Engineer: The target is a toxin from Actinomycetes, possibly a single domain of it: MSDEDTLATAGNPSVSGPLDDENPQRQLRIGFDTQARLLETVVLVWDDGTEEVIHAMKCRPRYLGLLD

The starting minibinder is: GNIPPNKLIRFNLSKDITVTIHQSKKRVDLYVVDSDLDNLLEAEYPKGKITVEYKGLSQKFVDKVMKEFYKQIEEFKKEQ

The predicted pose of the binder on its target:
Amino acid sequence: MSDEDTLATAGNPSVSGPLDDENPQRQLRIGFDTQARLLETVVLVWDDGTEEVIHAMKCRPRYLGLLD
Amino acid sequence: GNIPPNKLIRFNLSKDITVTIHQSKKRVDLYVVDSDLDNLLEAEYPKGKITVEYKGLSQKFVDKVMKEFYKQIEEFKKEQ
């Protein structure tokens, strides 16, 4: 998986939500990559709006309920 | 307090296996994925959980990763 695919997934999530209230904040973002695979990503979001994708994986079944 | 602001460690266990350890103010997280983004191992402190998937990740590789993860937890504890 290229960094371009992970950035695209994290930039256009189907579902997103905070994992904490820190700075940077961890956000869980679930969305499709450029190959239409459903990915689960963890993104760090700083208060100045800077973002960094730190983790990406195929979306786990336990989060599929969030898409319903 | 909040001694470490944000620490991210990433390295390859092999050419196809990437390890990420992220330390925030309150926790340390471990992520291990292969090049196809299969989730191979996951853990967190203080409420650790371990997901070990299977295929291609030997116990020896798990032991090496967990050793580094525990090392980072010990450093985190010193700053608490």

Analyst: Every structure and binding change here is a computational prediction, not a measurement.

Engineer: In the binder, does L37→P + K49→R favour binding or disfavour it?

Analyst: It is predicted to disfavour it, with no reliable bound arrangement. Binder L37 rests against target M1, L39, A56 and M57 and shares a backbone hydrogen bond with K58. Proline, rigid and lacking an amide hydrogen, may disrupt that. R49 retains a positive charge where K49 lies near target R62, but its effect can't be separated.

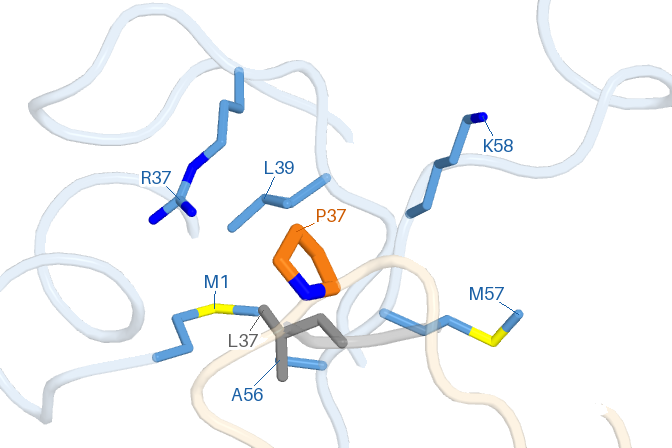
L37→P beside target L39, M57 and K58, with the old side chain gray, the new orange and target residues blue. These views use one predicted model apiece and draw its polar contacts as dashes; the text counts only contacts that most of the models share.

Engineer: Does N6→S + K25→Y loosen the binder's hold?

Analyst: Yes, the predicted hold weakens. Binder position 6 trades contact with target P24 for W46, and binder P4 meets target N23. Y25, like the lysine, only grazes target E22, but removing a positive charge there may hurt.

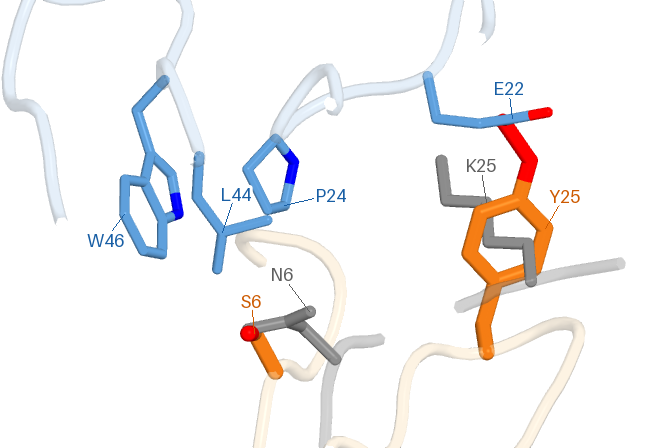
N6→S + K25→Y with target E22, P24 and W46.

Engineer: So if I introduce R10→I + L37→M + D38→N, does binding go down?

Analyst: Yes, it drops in the model. Binder I10 cannot make arginine's hydrogen bond to the target I54 backbone. M37 keeps the backbone bond to target K58 but loses M1 and A56, and N38 reduces a salt bridge with K58 to a hydrogen bond. Any of these could outweigh the new bridge from binder K26 to target D21.

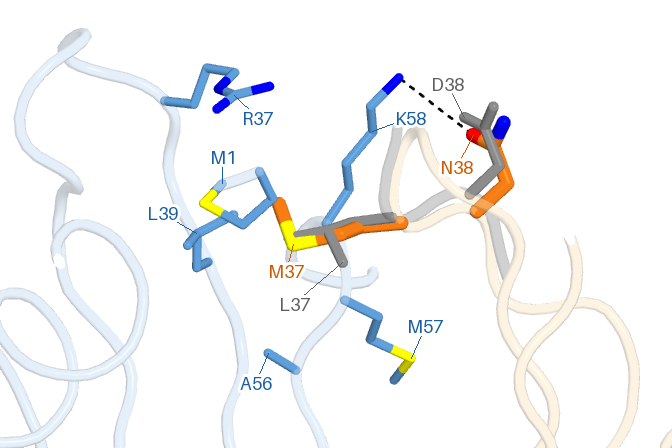
L37→M + D38→N with target M1, A56, M57 and K58.

Engineer: Does D29→N + L40→V compromise binding relative to the running best, still the starting design?

Analyst: No, it's a predicted improvement and becomes the running best. Binder N29 hydrogen-bonds to target R26 in place of a salt bridge, while position 40 has no lasting contact either way. The gain may come from a nearby binder loop, where K26 now pairs with target D21, and R27 with target D20 and E22.

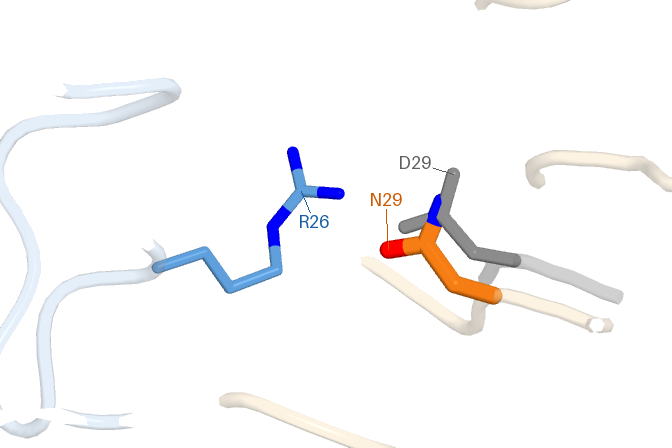
D29→N beside target R26.

Engineer: Does H22→W + D36→N improve binding?

Analyst: No, it's predicted to be roughly neutral, so neither is kept. Binder W22 retains histidine's contacts with target R26, L44 and I54 and reaches P24, but binder N6 loses P24, perhaps an even trade. Binder position 36 goes from brushing target K58 to a backbone hydrogen bond with it.

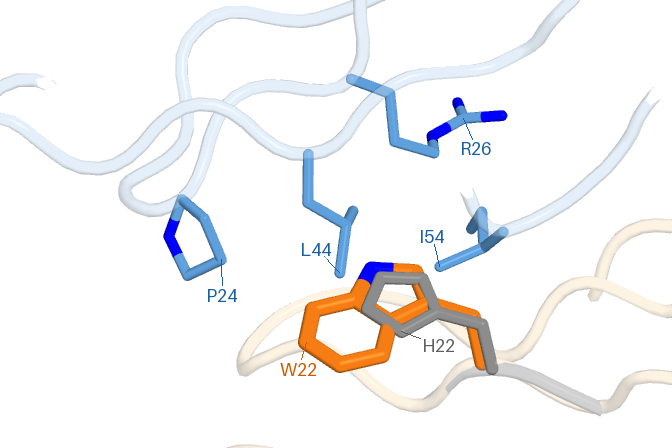
H22→W among target P24, R26, L44 and I54.

Engineer: Does K25→L + E42→V favour binding or disfavour it?

Analyst: The model disfavours it. Binder position 25 loses its backbone hydrogen bond to target E22, V42 cannot replace glutamate's salt bridge with target R60, and binder R27 lets go of target D20. Hydrophobic residues seem poorly suited to these charged partners.

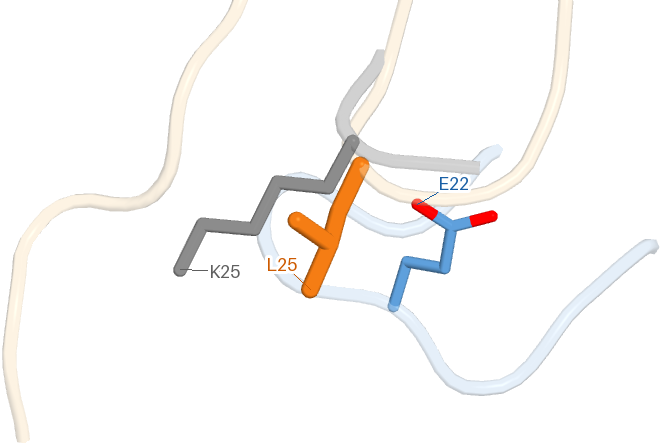
K25→L beside target E22.

Engineer: Does I3→L + N6→E + H22→L weaken the hold?

Analyst: Yes, the predicted hold is far weaker, and no credible complex emerges. In the running best, binder I3 touches target W46, N6 touches P24, and H22 lies against R26, L44 and I54. Losing the flat ring at 22 is a plausible cause, though it isn't tested alone.

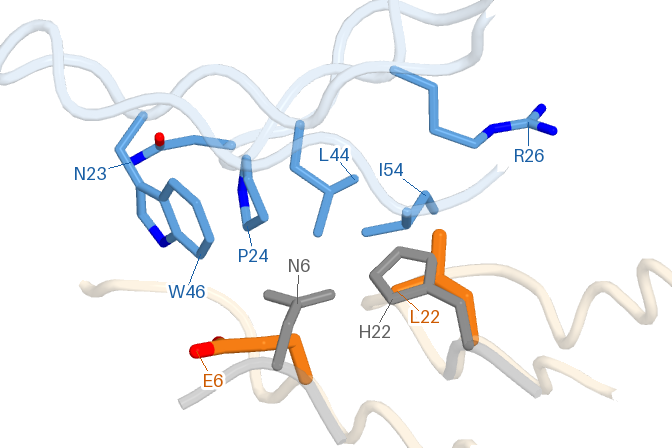
H22→L + N6→E with target P24, R26, L44 and I54.

Engineer: If I introduce N6→E + K26→R + E42→R, does binding go down?

Analyst: Yes, predicted binding drops. Binder E6 still touches target P24, and binder R26 keeps the bridge to target D21 but loses E22. Binder R42 pairs with target E40, yet puts a positive charge beside R60, glutamate's former partner, which probably costs something. Contacts from binder R27, N29 and V33 to target D20, R26 and H55 also disappear.

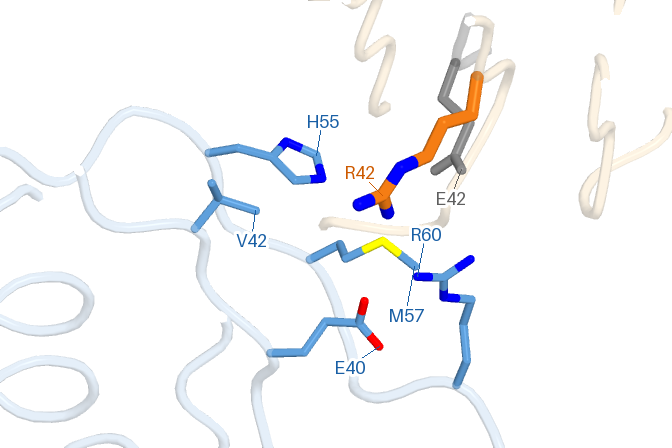
E42→R near target E40 and R60.

Engineer: Does L37→I + E44→K compromise binding relative to the running best?

Analyst: Yes, severely in the prediction, leaving no dependable placement. Binder E44 forms a salt bridge with target R26, which lysine would be expected to repel. Isoleucine, branching close to the backbone, may also fit poorly against target M57.

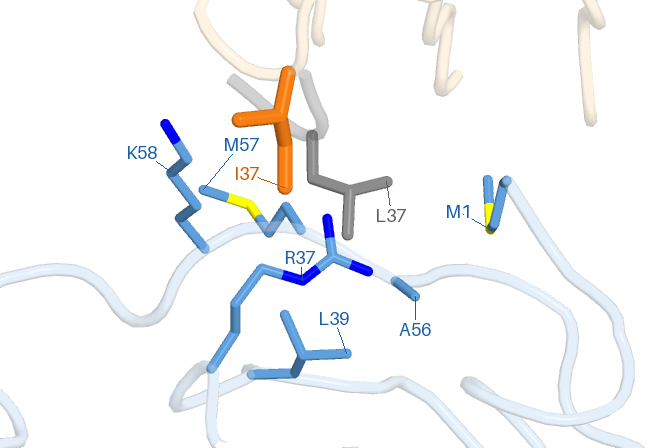
L37→I laid onto the earlier pose, near target L39, M57 and K58.

Engineer: Does K25→E + R27→E improve binding?

Analyst: No, predicted binding is much worse, with no settled pose. Binder R27 bridges to target D20 and E22, and K25's backbone bonds to E22. Glutamates here would face an acidic loop, so repulsion is the likely explanation.

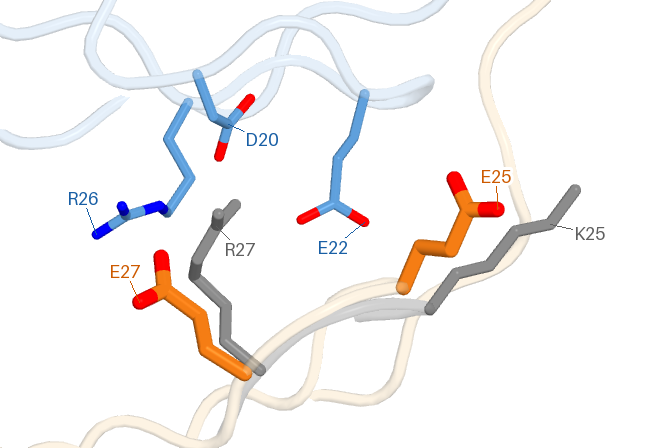
R27→E + K25→E laid onto the earlier pose, near target D20, E22 and R26.

Engineer: Does H22→W + P46→V favour binding or disfavour it?

Analyst: It is predicted to favour it, and both are carried forward. Binder W22 again adds target P24 as N6 loses it. Binder E53 gains salt bridges with target R60 and R62, while N29 loses its hydrogen bond to target R26. Binder position 46 makes no stable contact, but tryptophan with D36→N was neutral, so valine may help indirectly by suiting its strand better than proline.

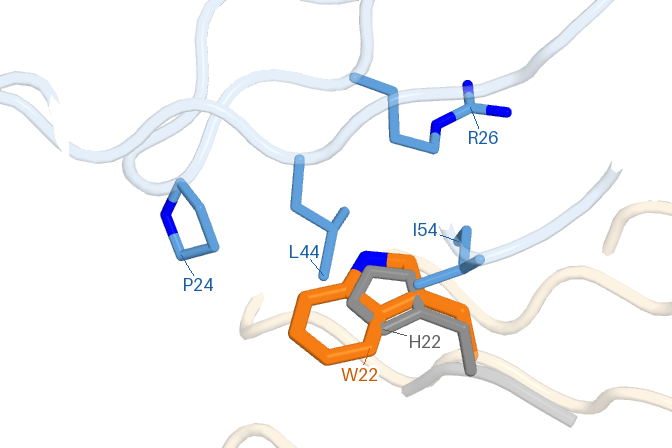
H22→W against target P24, R26, L44 and I54.

Engineer: Does N6→L + W22→L + E42→D loosen the hold?

Analyst: Yes, drastically in the model, which finds no convincing complex. Binder N6 only skims target N23 and P24, so the other changes seem likelier causes. Leucine again replaces the ring spanning target R26, L44 and I54, and the shorter aspartate may not reach target R60.

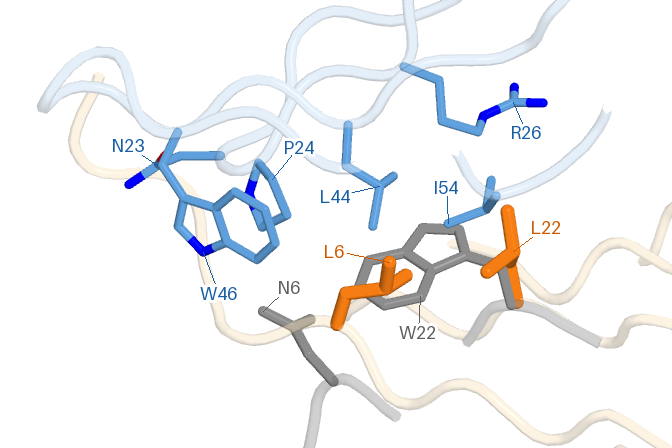
W22→L + N6→L laid onto the earlier pose, near target P24, R26, L44 and I54.

Engineer: So with T20→E + E42→N, does binding go down?

Analyst: Yes, predicted binding falls sharply, and the pose is uncertain. Binder T20 lightly touches target I54, a hydrophobic neighbour that may not suit glutamate. Binder N42 lacks the charge for the salt bridge with target R60. Either could be responsible.

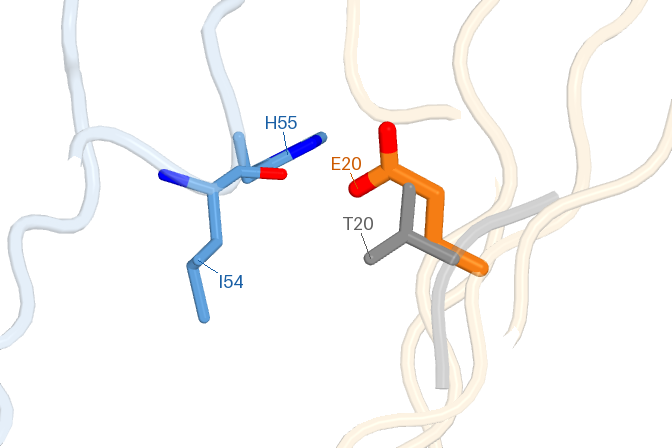
T20→E laid onto the earlier pose, beside target I54 and H55.

Engineer: Does N6→H + D36→N compromise binding relative to the running best?

Analyst: No, it about matches it in the prediction, and the running best stays. Binder H6 turns a glancing contact into packing against target P24 and a hydrogen bond to the N23 backbone, with no evident benefit. Binder position 36 keeps its backbone bond to target K58.

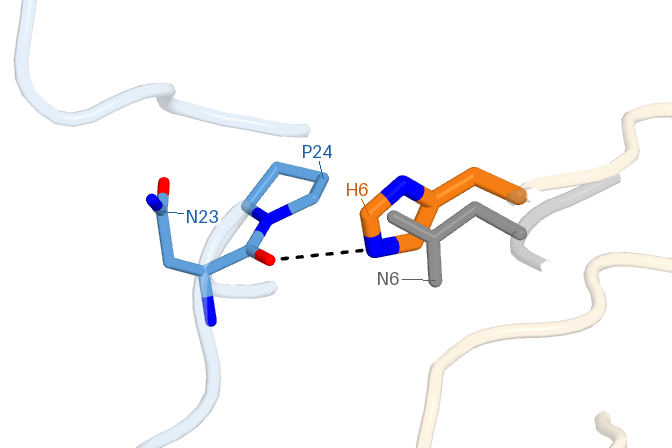
N6→H beside target N23 and P24.

Engineer: Does S24→V + R27→Y + D36→N improve binding?

Analyst: No, it's predicted to be far worse, with no trustworthy arrangement. Binder S24 hydrogen-bonds to target E22 and R27 forms a salt bridge with it. Valine lacks the hydroxyl and tyrosine the charge. As D36→N appears in neutral variants, these losses are the likelier cause.

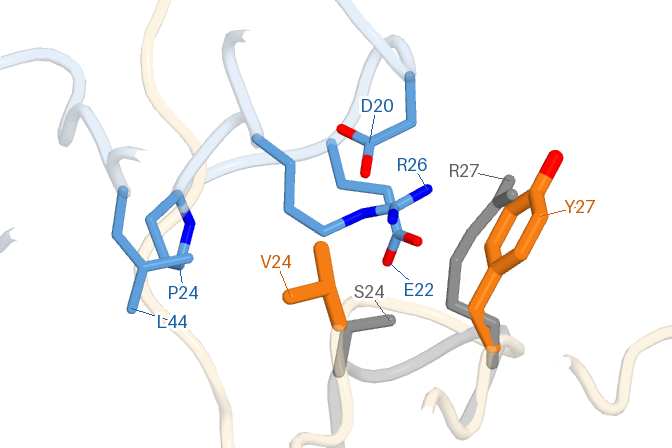
R27→Y + S24→V laid onto the earlier pose, near target D20, E22 and R26.

Engineer: Does K25→R + L37→F favour binding or disfavour it?

Analyst: Neither, the model suggests, so the running best stands. Binder F37 keeps leucine's contacts and spreads onto target D5, T6, R37 and A56, while R25 loses the backbone bond to target E22. Binder R10 shifts from target I54 to E52 and V53, and binder T20 bonds to I54's backbone. The wider contact brings no net predicted gain.

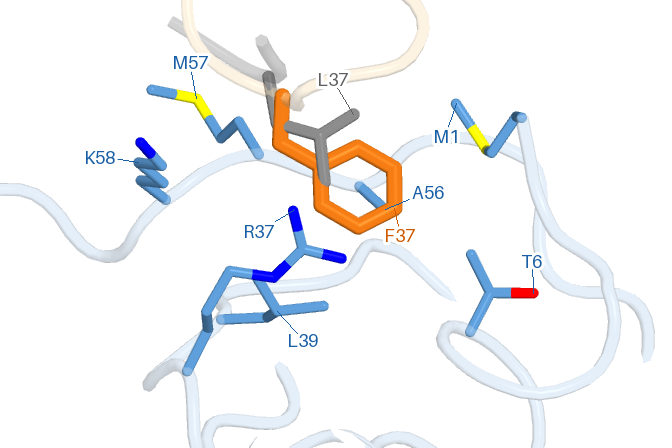
L37→F among target M1, T6, R37, L39, A56 and M57.

Engineer: Does N29→G + D36→L + L37→E weaken the hold?

Analyst: Yes, the predicted hold is greatly reduced. Binder G29 loses a slight contact with target R26, and L36 loses the backbone bond to K58. Binder E37 merely touches K58, giving up its own backbone bond and the packing on target M1, L39 and M57. A charge probably suits that hydrophobic patch badly. Binder W22 and K25 also lose target contacts, and new ones around target E52 to I54 don't appear to compensate.

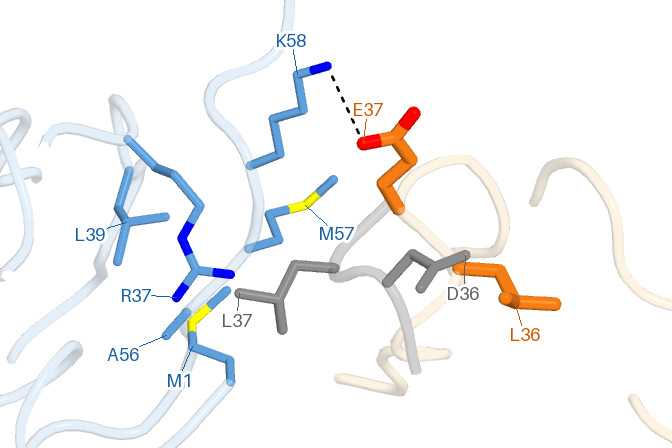
L37→E + D36→L with target M1, L39, M57 and K58.

Engineer: If I introduce R27→Q + L37→V, does binding go down?

Analyst: Yes, steeply in the prediction, with no well-defined pose. Uncharged binder Q27 cannot form the salt bridge with target E22, and the shorter V37 may fall short of target L39 and M57. Their effects can't be separated.

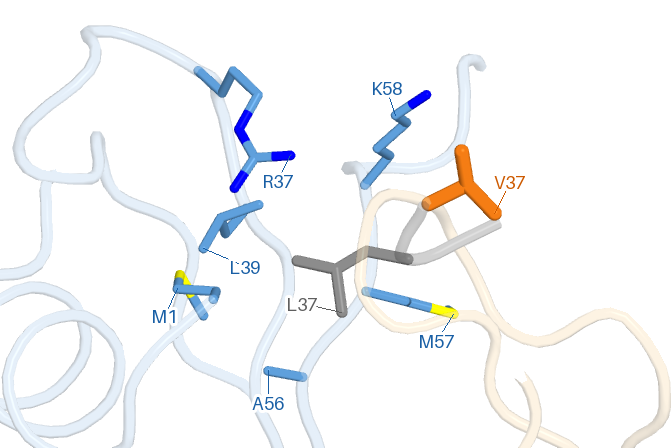
L37→V laid onto the earlier pose, near target L39, M57 and K58.

Engineer: Does D36→N + F61→D + V65→A compromise binding relative to the running best?

Analyst: No, it's a predicted improvement, and all are kept. Binder N36 now only brushes target K58, losing the backbone bond, while binder Y31 gains packing on target I54. Binder helix positions 61 and 65 have no lasting target contact before or after. They may act indirectly, but the contacts don't really explain the gain.

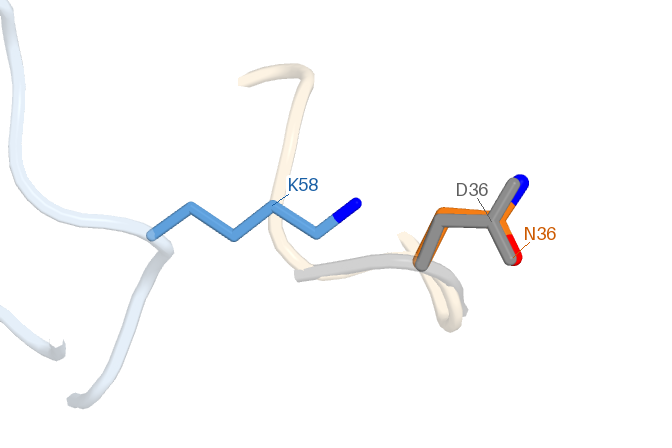
D36→N beside target K58.

Engineer: Which design is best overall?

Analyst: That last variant, predicted to bind far better than the start, with a confidently modelled interface. It carries H22→W + D29→N + D36→N + L40→V + P46→V + F61→D + V65→A.

Its sequence is: GNIPPNKLIRFNLSKDITVTIWQSKKRVNLYVVDSNLDNVLEAEYVKGKITVEYKGLSQKDVDKAMKEFYKQIEEFKKEQ

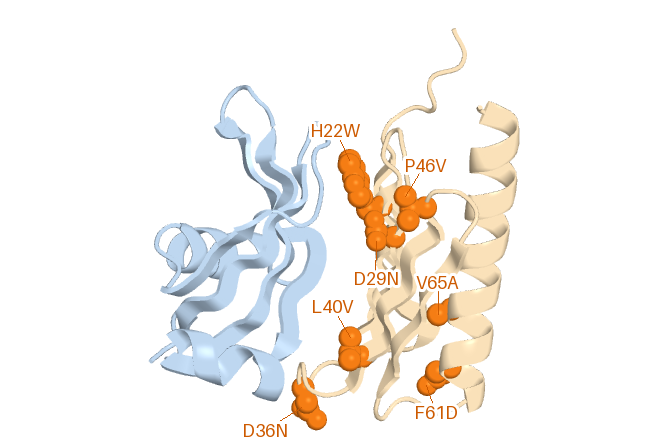
The final complex, with the target pale blue, the binder pale orange and side chains differing from the start as orange spheres.

Engineer: What does this target want from a binder?

Analyst: The predictions favour hydrophobic packing supported by complementary charges, though every variant combines replacements, so individual preferences are inferred. Binder position 22 suits an aromatic ring over target R26, L44 and I54, with binder L8, R10 and Y31 also meeting I54. Position 37 suits leucine, or apparently phenylalanine, against target M57, with its backbone bonded to K58.

The target's acidic D20 to E22 loop favours binder K26 and R27, plus hydrogen bonds from S24 and the K25 backbone. Its arginines favour glutamates: binder E44 for R26, E42 for R60, and E53 for R60 and R62.

The predictions argue against removing or reversing those charges, against leucine at 22, and against proline, glutamate or β-branched residues at 37. Extra contacts alone don't guarantee a predicted gain, and each improving variant includes a replacement with no lasting target contact at the time, so such positions deserve attention too.